A glutamate near the end of a helix marks this site on bacterial dephospho-CoA kinase, offering a binder both a charged side chain and a backbone carbonyl. Beside it lies a patch of leucine, valine and alanine, edged with lysines.

Target sequence: MLLIGVTGPIASGKSTVCKVFAELGAFVIDADKLGHEVLEEPSIKVELIEFFGDDVVNDDGTINRSRIASLVFSNERALRFLEKVTHRVLVERLSDRIDELRSSKFPGIVVLDAAMLPKWPVLQEKLDYLVLVESPRWQRANRLIQDRGLPQEQCDRRLDAQAPLFDKITSQIDYIVKNNGDLAELKAKAVKVWLDIKKKME

Starting minibinder, 73 residues: SRERRERFERMQRIMVREFRRYLERSDDLAEAFDKFAEFFLSLFSRSGGPDFDEFEVIGIMFEIYVEEKRRRR

Backbone model:
Amino acid sequence: MLLIGVTGPIASGKSTVCKVFAELGAFVIDADKLGHEVLEEPSIKVELIEFFGDDVVNDDGTINRSRIASLVFSNERALRFLEKVTHRVLVERLSDRIDELRSSKFPGIVVLDAAMLPKWPVLQEKLDYLVLVESPRWQRANRLIQDRGLPQEQCDRRLDAQAPLFDKITSQIDYIVKNNGDLAELKAKAVKVWLDIKKKME
Amino acid sequence: SRERRERFERMQRIMVREFRRYLERSDDLAEAFDKFAEFFLSLFSRSGGPDFDEFEVIGIMFEIYVEEKRRRR
């Protein structure tokens, strides 16, 4: 098994690079998607009930996501608690899944698609290769405005909040994919990285 | 140079045609792509010049691969 971490700031083109690797045969673990599932973990439910109360759980035992969203909407303390608890469990679950794939001797390439990867040294230590997807801030801002329909001030806040995370990556970045052209060029750069990695496996 | 670019364009057209034929015969498209793309890149990296656009060729091969993969679905 070979594990490639793919990370990058918001709107950098990270998802496109991961899609190229998937087309070429990679098994992609989408950390952002898995984060949505974490709320249903028993350990998370216990902590959510203790912090927010019983009304965050529906009659069928599932988490009332709308209720949690309203509770954290303008309460920074509540938002920080939710993030702290979910990231801890998410990292544990990702680590367990990677370890399970290694112990079963999965015969292929696994891609960990995670924007927050720079914050997770436990997961970084498991990588065989780290790929950083980057793009100029002005291009990322344009994509956020077009794709999300958010006010420019909100887009700027997201970009600025994330910048320190990627400015201080000192771990071994094996590949940098610069998304400063069109979509076809980004895909070709991703294929080149894939081919370089495949060559090293031989 | 103009002559080098024209030679590259002719070779690119031939390579694209042979790649399509190779993929059409292959049972394992991912393996076929990896082998053919690496072979092609090794030829051009040794004899390439400033007019050679490696990423343009890689992009074309990837799109052909995706088209063939989709066709077999």

The glutamate is the target's E23, and the binder meets it with F62, Y65 and K69 of helix 3. The same helix lays F55 and I58 against a second target helix, around A188 and K192, while binder helix 2 reaches the target's L24, V191, L195 and nearby lysines. All structures and effects on binding here are computed rather than measured, with each verdict resting on how a structure prediction model judges the interface. Each step mutates the best design so far, called the reference.

Step 1, F55D + Y65R, is predicted to weaken binding greatly. In the reference, binder F55 rests on the target's A188, K189 and K192, and binder Y65 on E23 and L24. With both rings replaced by charged groups, the binder cannot be placed reliably. Lost packing is a plausible cause, though the mutations cannot be separated.

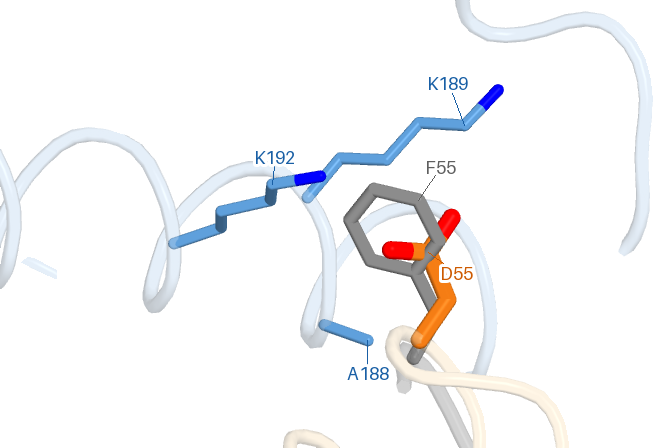
F55D beside target A188, K189 and K192, with the old side chain in gray, the new one in orange and target residues in blue. The close-ups each come from a single predicted structure, whose polar contacts are dashed; the text goes by what most predictions agree on, which may be fewer bonds.

Step 2 makes A37I + F62R + Y65K, which is computed to be highly unfavorable. Binder A37 normally touches target L195, and binder F62 covers V20, E23, L24 and V191. No trustworthy arrangement emerges for the variant, perhaps because charged side chains suit this largely nonpolar surface poorly.

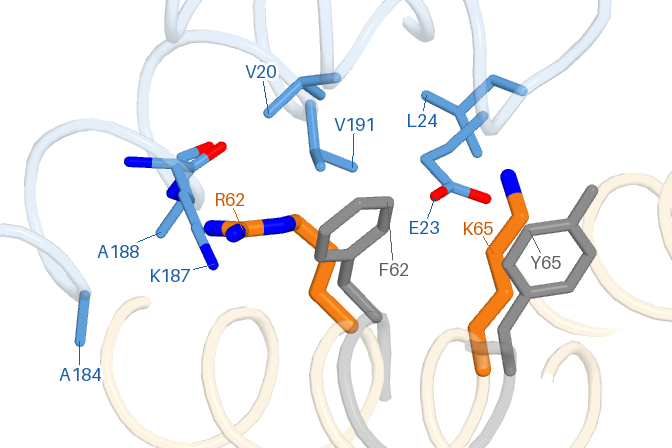
F62R + Y65K laid onto the reference pose, near target V20, E23, L24 and V191.

In step 3, F44H + Y65F is predicted to be harmless but no gain, so the reference stays. Binder position 44, in helix 2, has no lasting contact with the target in either form. Binder F65 still lies against target E23 and L24, without the hydroxyl that bonds to the E23 backbone.

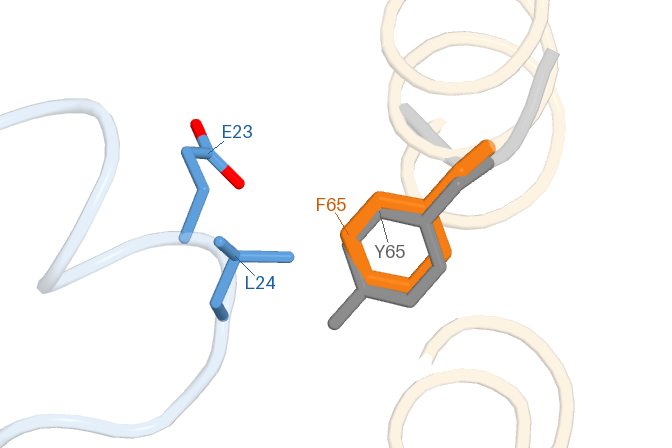
Y65F next to target E23 and L24.

Step 4, Y65W, is predicted to bind worse. The tryptophan keeps contact with target E23 and L24 but loses the backbone hydrogen bond, and binder D34 loses its hydrogen bond to target W194. Since phenylalanine also lacks the backbone bond, the bulk or shape of the indole is the likelier problem.

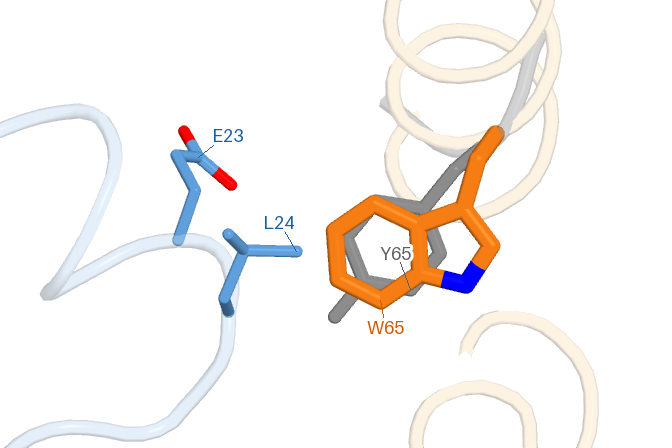
Y65W next to target E23 and L24.

Step 5 combines L41K + F62M + E63G and is predicted to be very harmful. In the reference, binder L41 grazes target K192 and L195, binder F62 sits on the nonpolar patch, and binder E63 pairs with target K187. The variant has no dependable docking. Adding a lysine near lysines, removing a ring and putting glycine in a helix could each contribute.

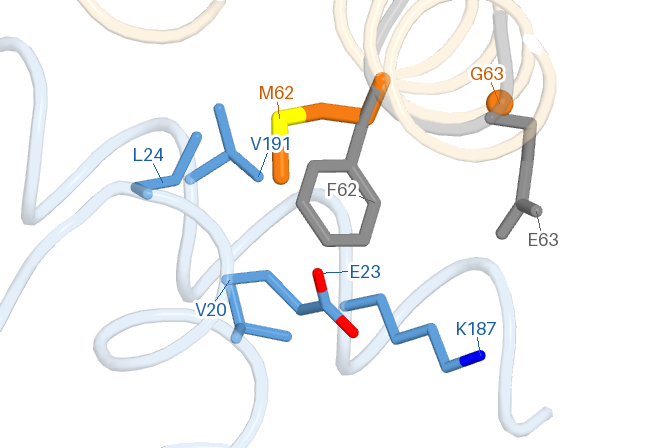
F62M + E63G overlaid on the reference pose, with target V20, E23, L24, K187 and V191.

At step 6, I58M is computed to be unfavorable. Both side chains touch the target's A188 and V191, but methionine trades K192 for L195. The compact, branched isoleucine may fit this spot better than a longer, more flexible chain.

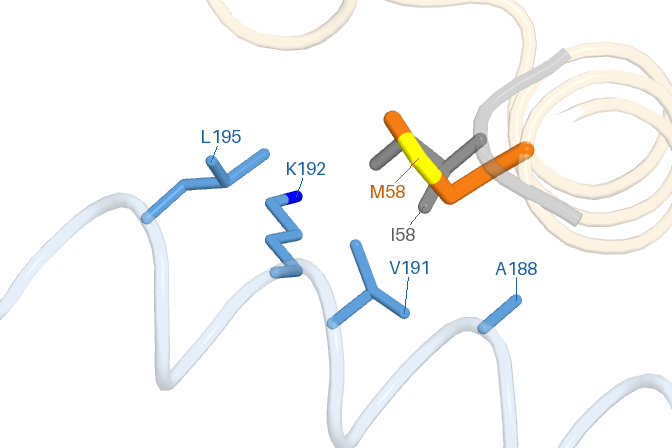
I58M among target A188, V191, K192 and L195.

Step 7, F33M + I58V + Y65R, is predicted to bind far worse. Binder F33 ordinarily presses on target L24 and V191, and binder I58 shares V191. The variant's placement is too uncertain to give contacts, but thinner packing and the loss of the ring at 65 are reasonable suspects.

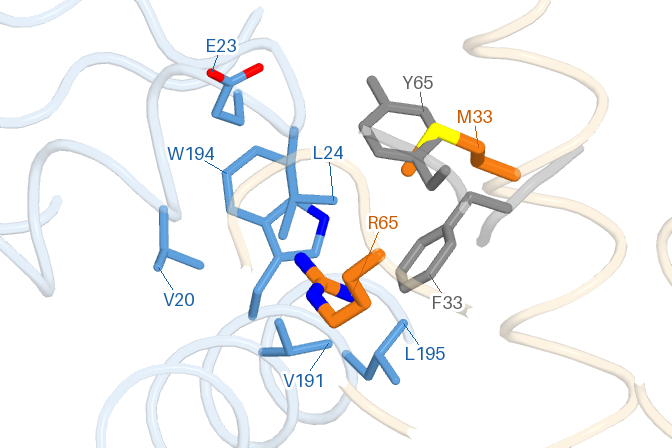
F33M + Y65R laid onto the reference pose, near target E23, L24, V191 and L195.

Step 8, D34Y, is predicted to strengthen binding and becomes the reference. The aspartate in helix 2 forms a hydrogen bond to target W194 and a salt bridge to K198. Tyrosine gives these up, lies along the target's L195, K198 and E202, and hydrogen bonds to E202. A broad ring seems to suit the leucine and the lysine's hydrocarbon stem better than a small charged group does.

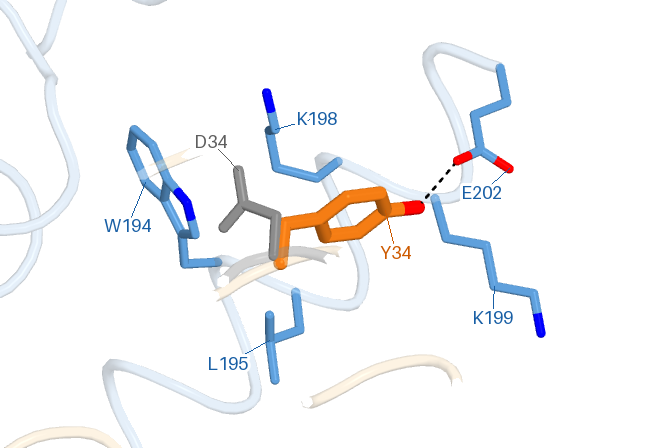
D34Y with target W194, L195, K198, K199 and E202.

With Y34F + Y65F, step 9 leaves predicted binding about the same and is not kept. The hydrogen bonds to target E202 and the E23 backbone disappear, yet both rings keep their packing, and binder F34 also reaches target K199. This suggests that the gain at 34 comes mainly from the ring.

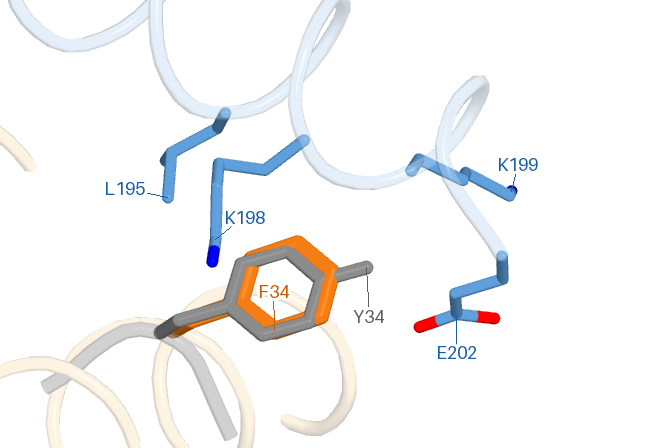
Y34F with target L195, K198, K199 and E202.

Step 10, F62D, is computed to be strongly unfavorable. Removing the ring that covers target V20, E23, L24 and V191 is enough on its own to leave the binder without a reliable placement. Aspartate would probably bury a charge against nonpolar residues, close to the negative E23.

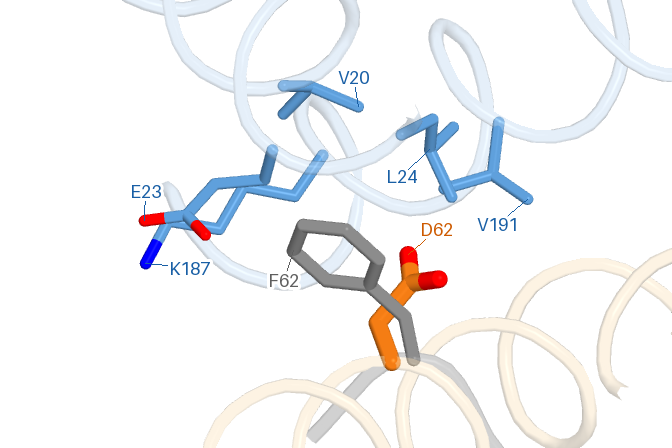
F62D overlaid on the reference pose, with target V20, E23, L24, K187 and V191.

Step 11 takes Y65F alone and is computed to be neutral, so tyrosine stays. Packing on target E23 and L24 persists, while the backbone hydrogen bond goes, as does the salt bridge from binder E38 to target K199. Neither polar contact appears to count for much.

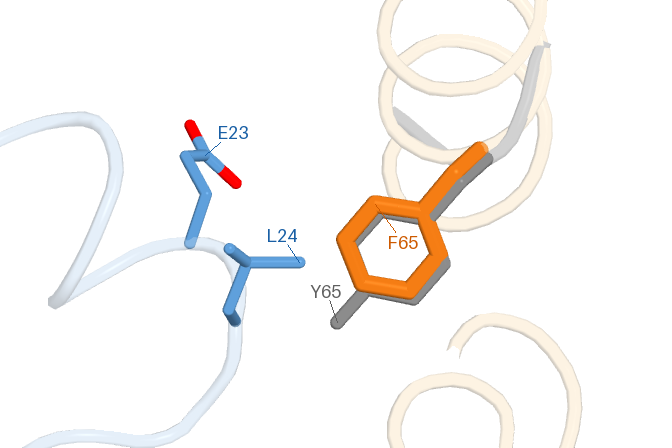
Y65F against target E23 and L24.

In step 12, K69Q is predicted to weaken binding. The binder's lysine, late in helix 3, forms a salt bridge with target E23 and a hydrogen bond to its backbone. Neutral glutamine makes neither and only brushes E23, which points to a need for lysine's charge and reach.

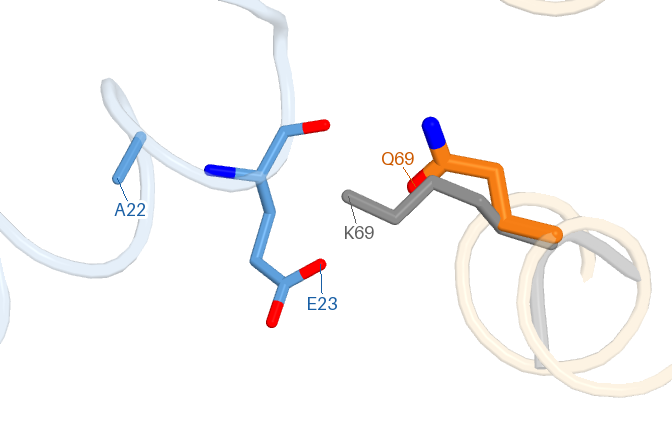
K69Q near target A22 and E23.

Step 13, F55Y + F62Y, is predicted to bind better, and both mutations carry forward. The rings keep their target partners: A188, K189 and K192 for position 55, and V20, E23, L24 and V191 for 62. Elsewhere, binder Y34 gains contact with target K199, binder V66 eases off target E23, and binder E38 comes near the like-charged target E202. These shifts do not clearly explain the gain, and neither tyrosine can be credited alone.

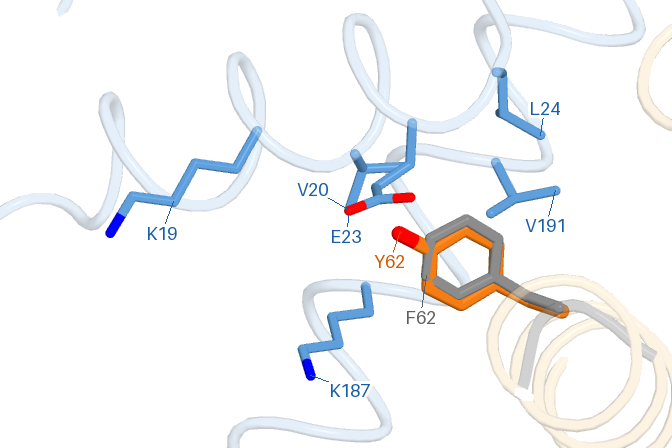
F62Y among target K19, V20, E23, L24, K187 and V191.

Step 14 introduces E38R + L41A + I58R, predicted to be severely harmful. The model finds no convincing fit. Arginine at binder position 58 would push a long, charged chain onto target A188 and V191, beside K192. That may be the main cost, although the charge reversal at 38 and the loss of L41's light touch on target L195 come with it.

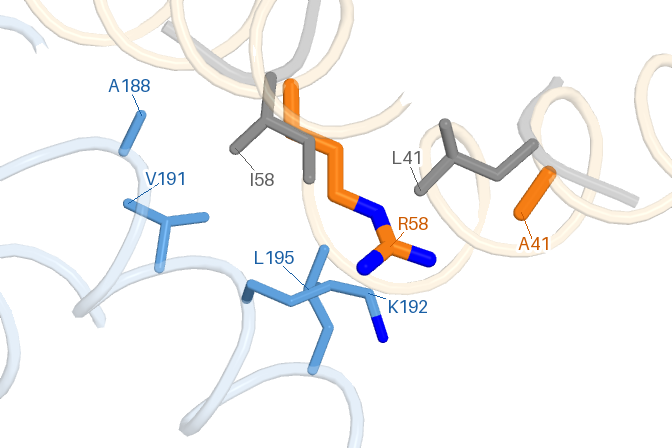
L41A + I58R laid onto the reference pose, with target A188, V191, K192 and L195.

Step 15, R7A + Y65F, makes little difference to predicted binding and is set aside. Binder position 7, in helix 1, has no consistent target contact before or after. Phenylalanine at 65 again keeps the packing on target E23 and L24 without the hydrogen bond.

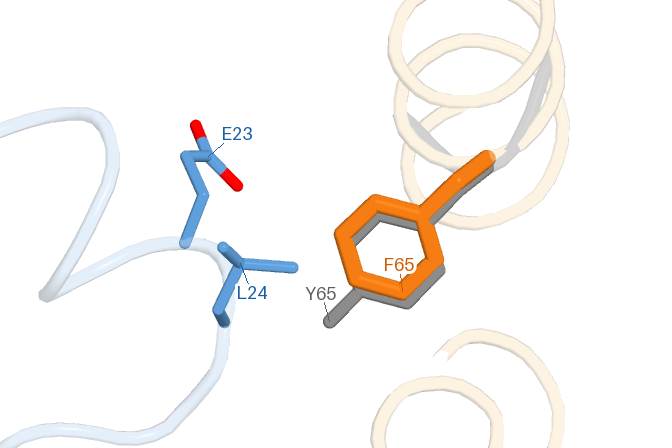
Y65F alongside target E23 and L24.

Step 16, A30F + F36G + V66L, is computed to be favorable and gives the new reference. In helix 2, binder A30 hardly reaches target L24, whereas F30 lies on L24 and the loop residue G25. In helix 3, L66 turns a glancing contact with target E23 into real packing. Binder position 36 stays out of the interface. The added coverage plausibly explains the gain, but no mutation is tested separately.

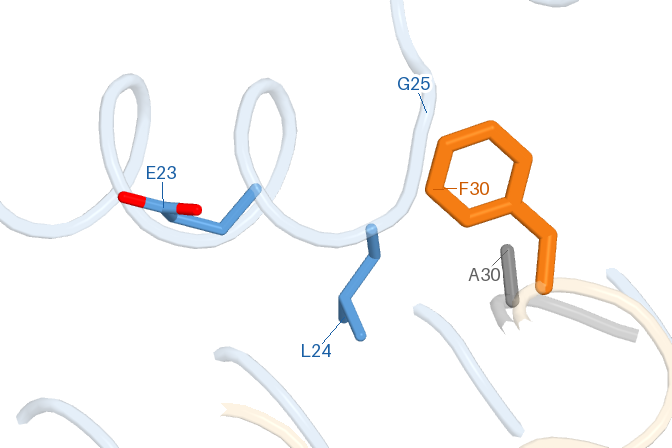
A30F beside target E23, L24 and G25.

At step 17, E38S + L41F is predicted to bind much worse. Binder E38, which pairs with target K199 in this reference, becomes a serine that just skims L195. At binder position 41, a faint contact with L195 gives way to a ring against target K192. Either the lost salt bridge or the added bulk could be responsible.

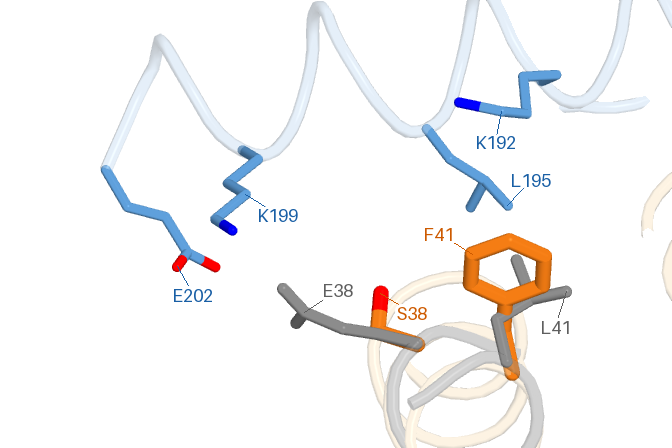
E38S + L41F with target K192, L195, K199 and E202.

Step 18, E38N, is predicted to be harmless, with no gain to carry forward. Like serine, asparagine loses the salt bridge to target K199 and only grazes L195. The bridge therefore looks dispensable, which shifts suspicion in step 17 toward L41F without proving it.

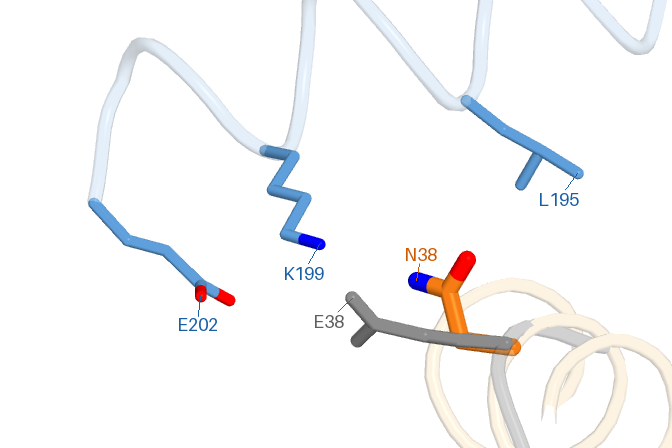
E38N near target L195, K199 and E202.

The best design overall is the reference from step 16, carrying A30F + D34Y + F36G + F55Y + F62Y + V66L. It is predicted to bind far better than the start, and its interface is modelled with confidence.

Final sequence: SRERRERFERMQRIMVREFRRYLERSDDLFEAFYKGAEFFLSLFSRSGGPDFDEYEVIGIMYEIYLEEKRRRR

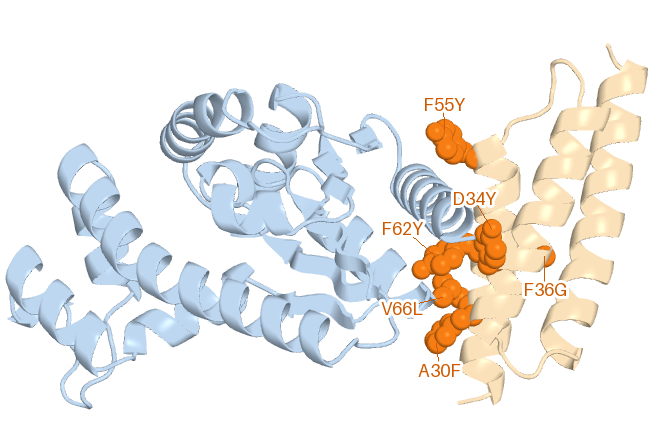
The final complex, with the target in pale blue, the binder in pale orange and side chains that differ from the start as orange spheres.

The predictions favor a binder that covers the target's V20, L24, A188, V191 and L195 with hydrophobic side chains. Binder position 62 suits an aromatic ring, and 58 prefers isoleucine to methionine. Positions 34 and 65 take tyrosine or phenylalanine about equally, so packing seems to matter more there than hydrogen bonding. The best design also has rings at 30, 33 and 55 and leucine at 66, though these are supported only by combined mutations. Among charged contacts, binder K69 against target E23 has the clearest support, while the salt bridge from binder E38 appears optional.

The predictions disfavor aspartate at binder position 62, tryptophan at 65 and glutamine at 69, and they cast doubt on a bulky ring at 41. Above all, they favor keeping charge off the packing face: every variant with a charged residue at 55, 58, 62 or 65 is predicted to bind far worse.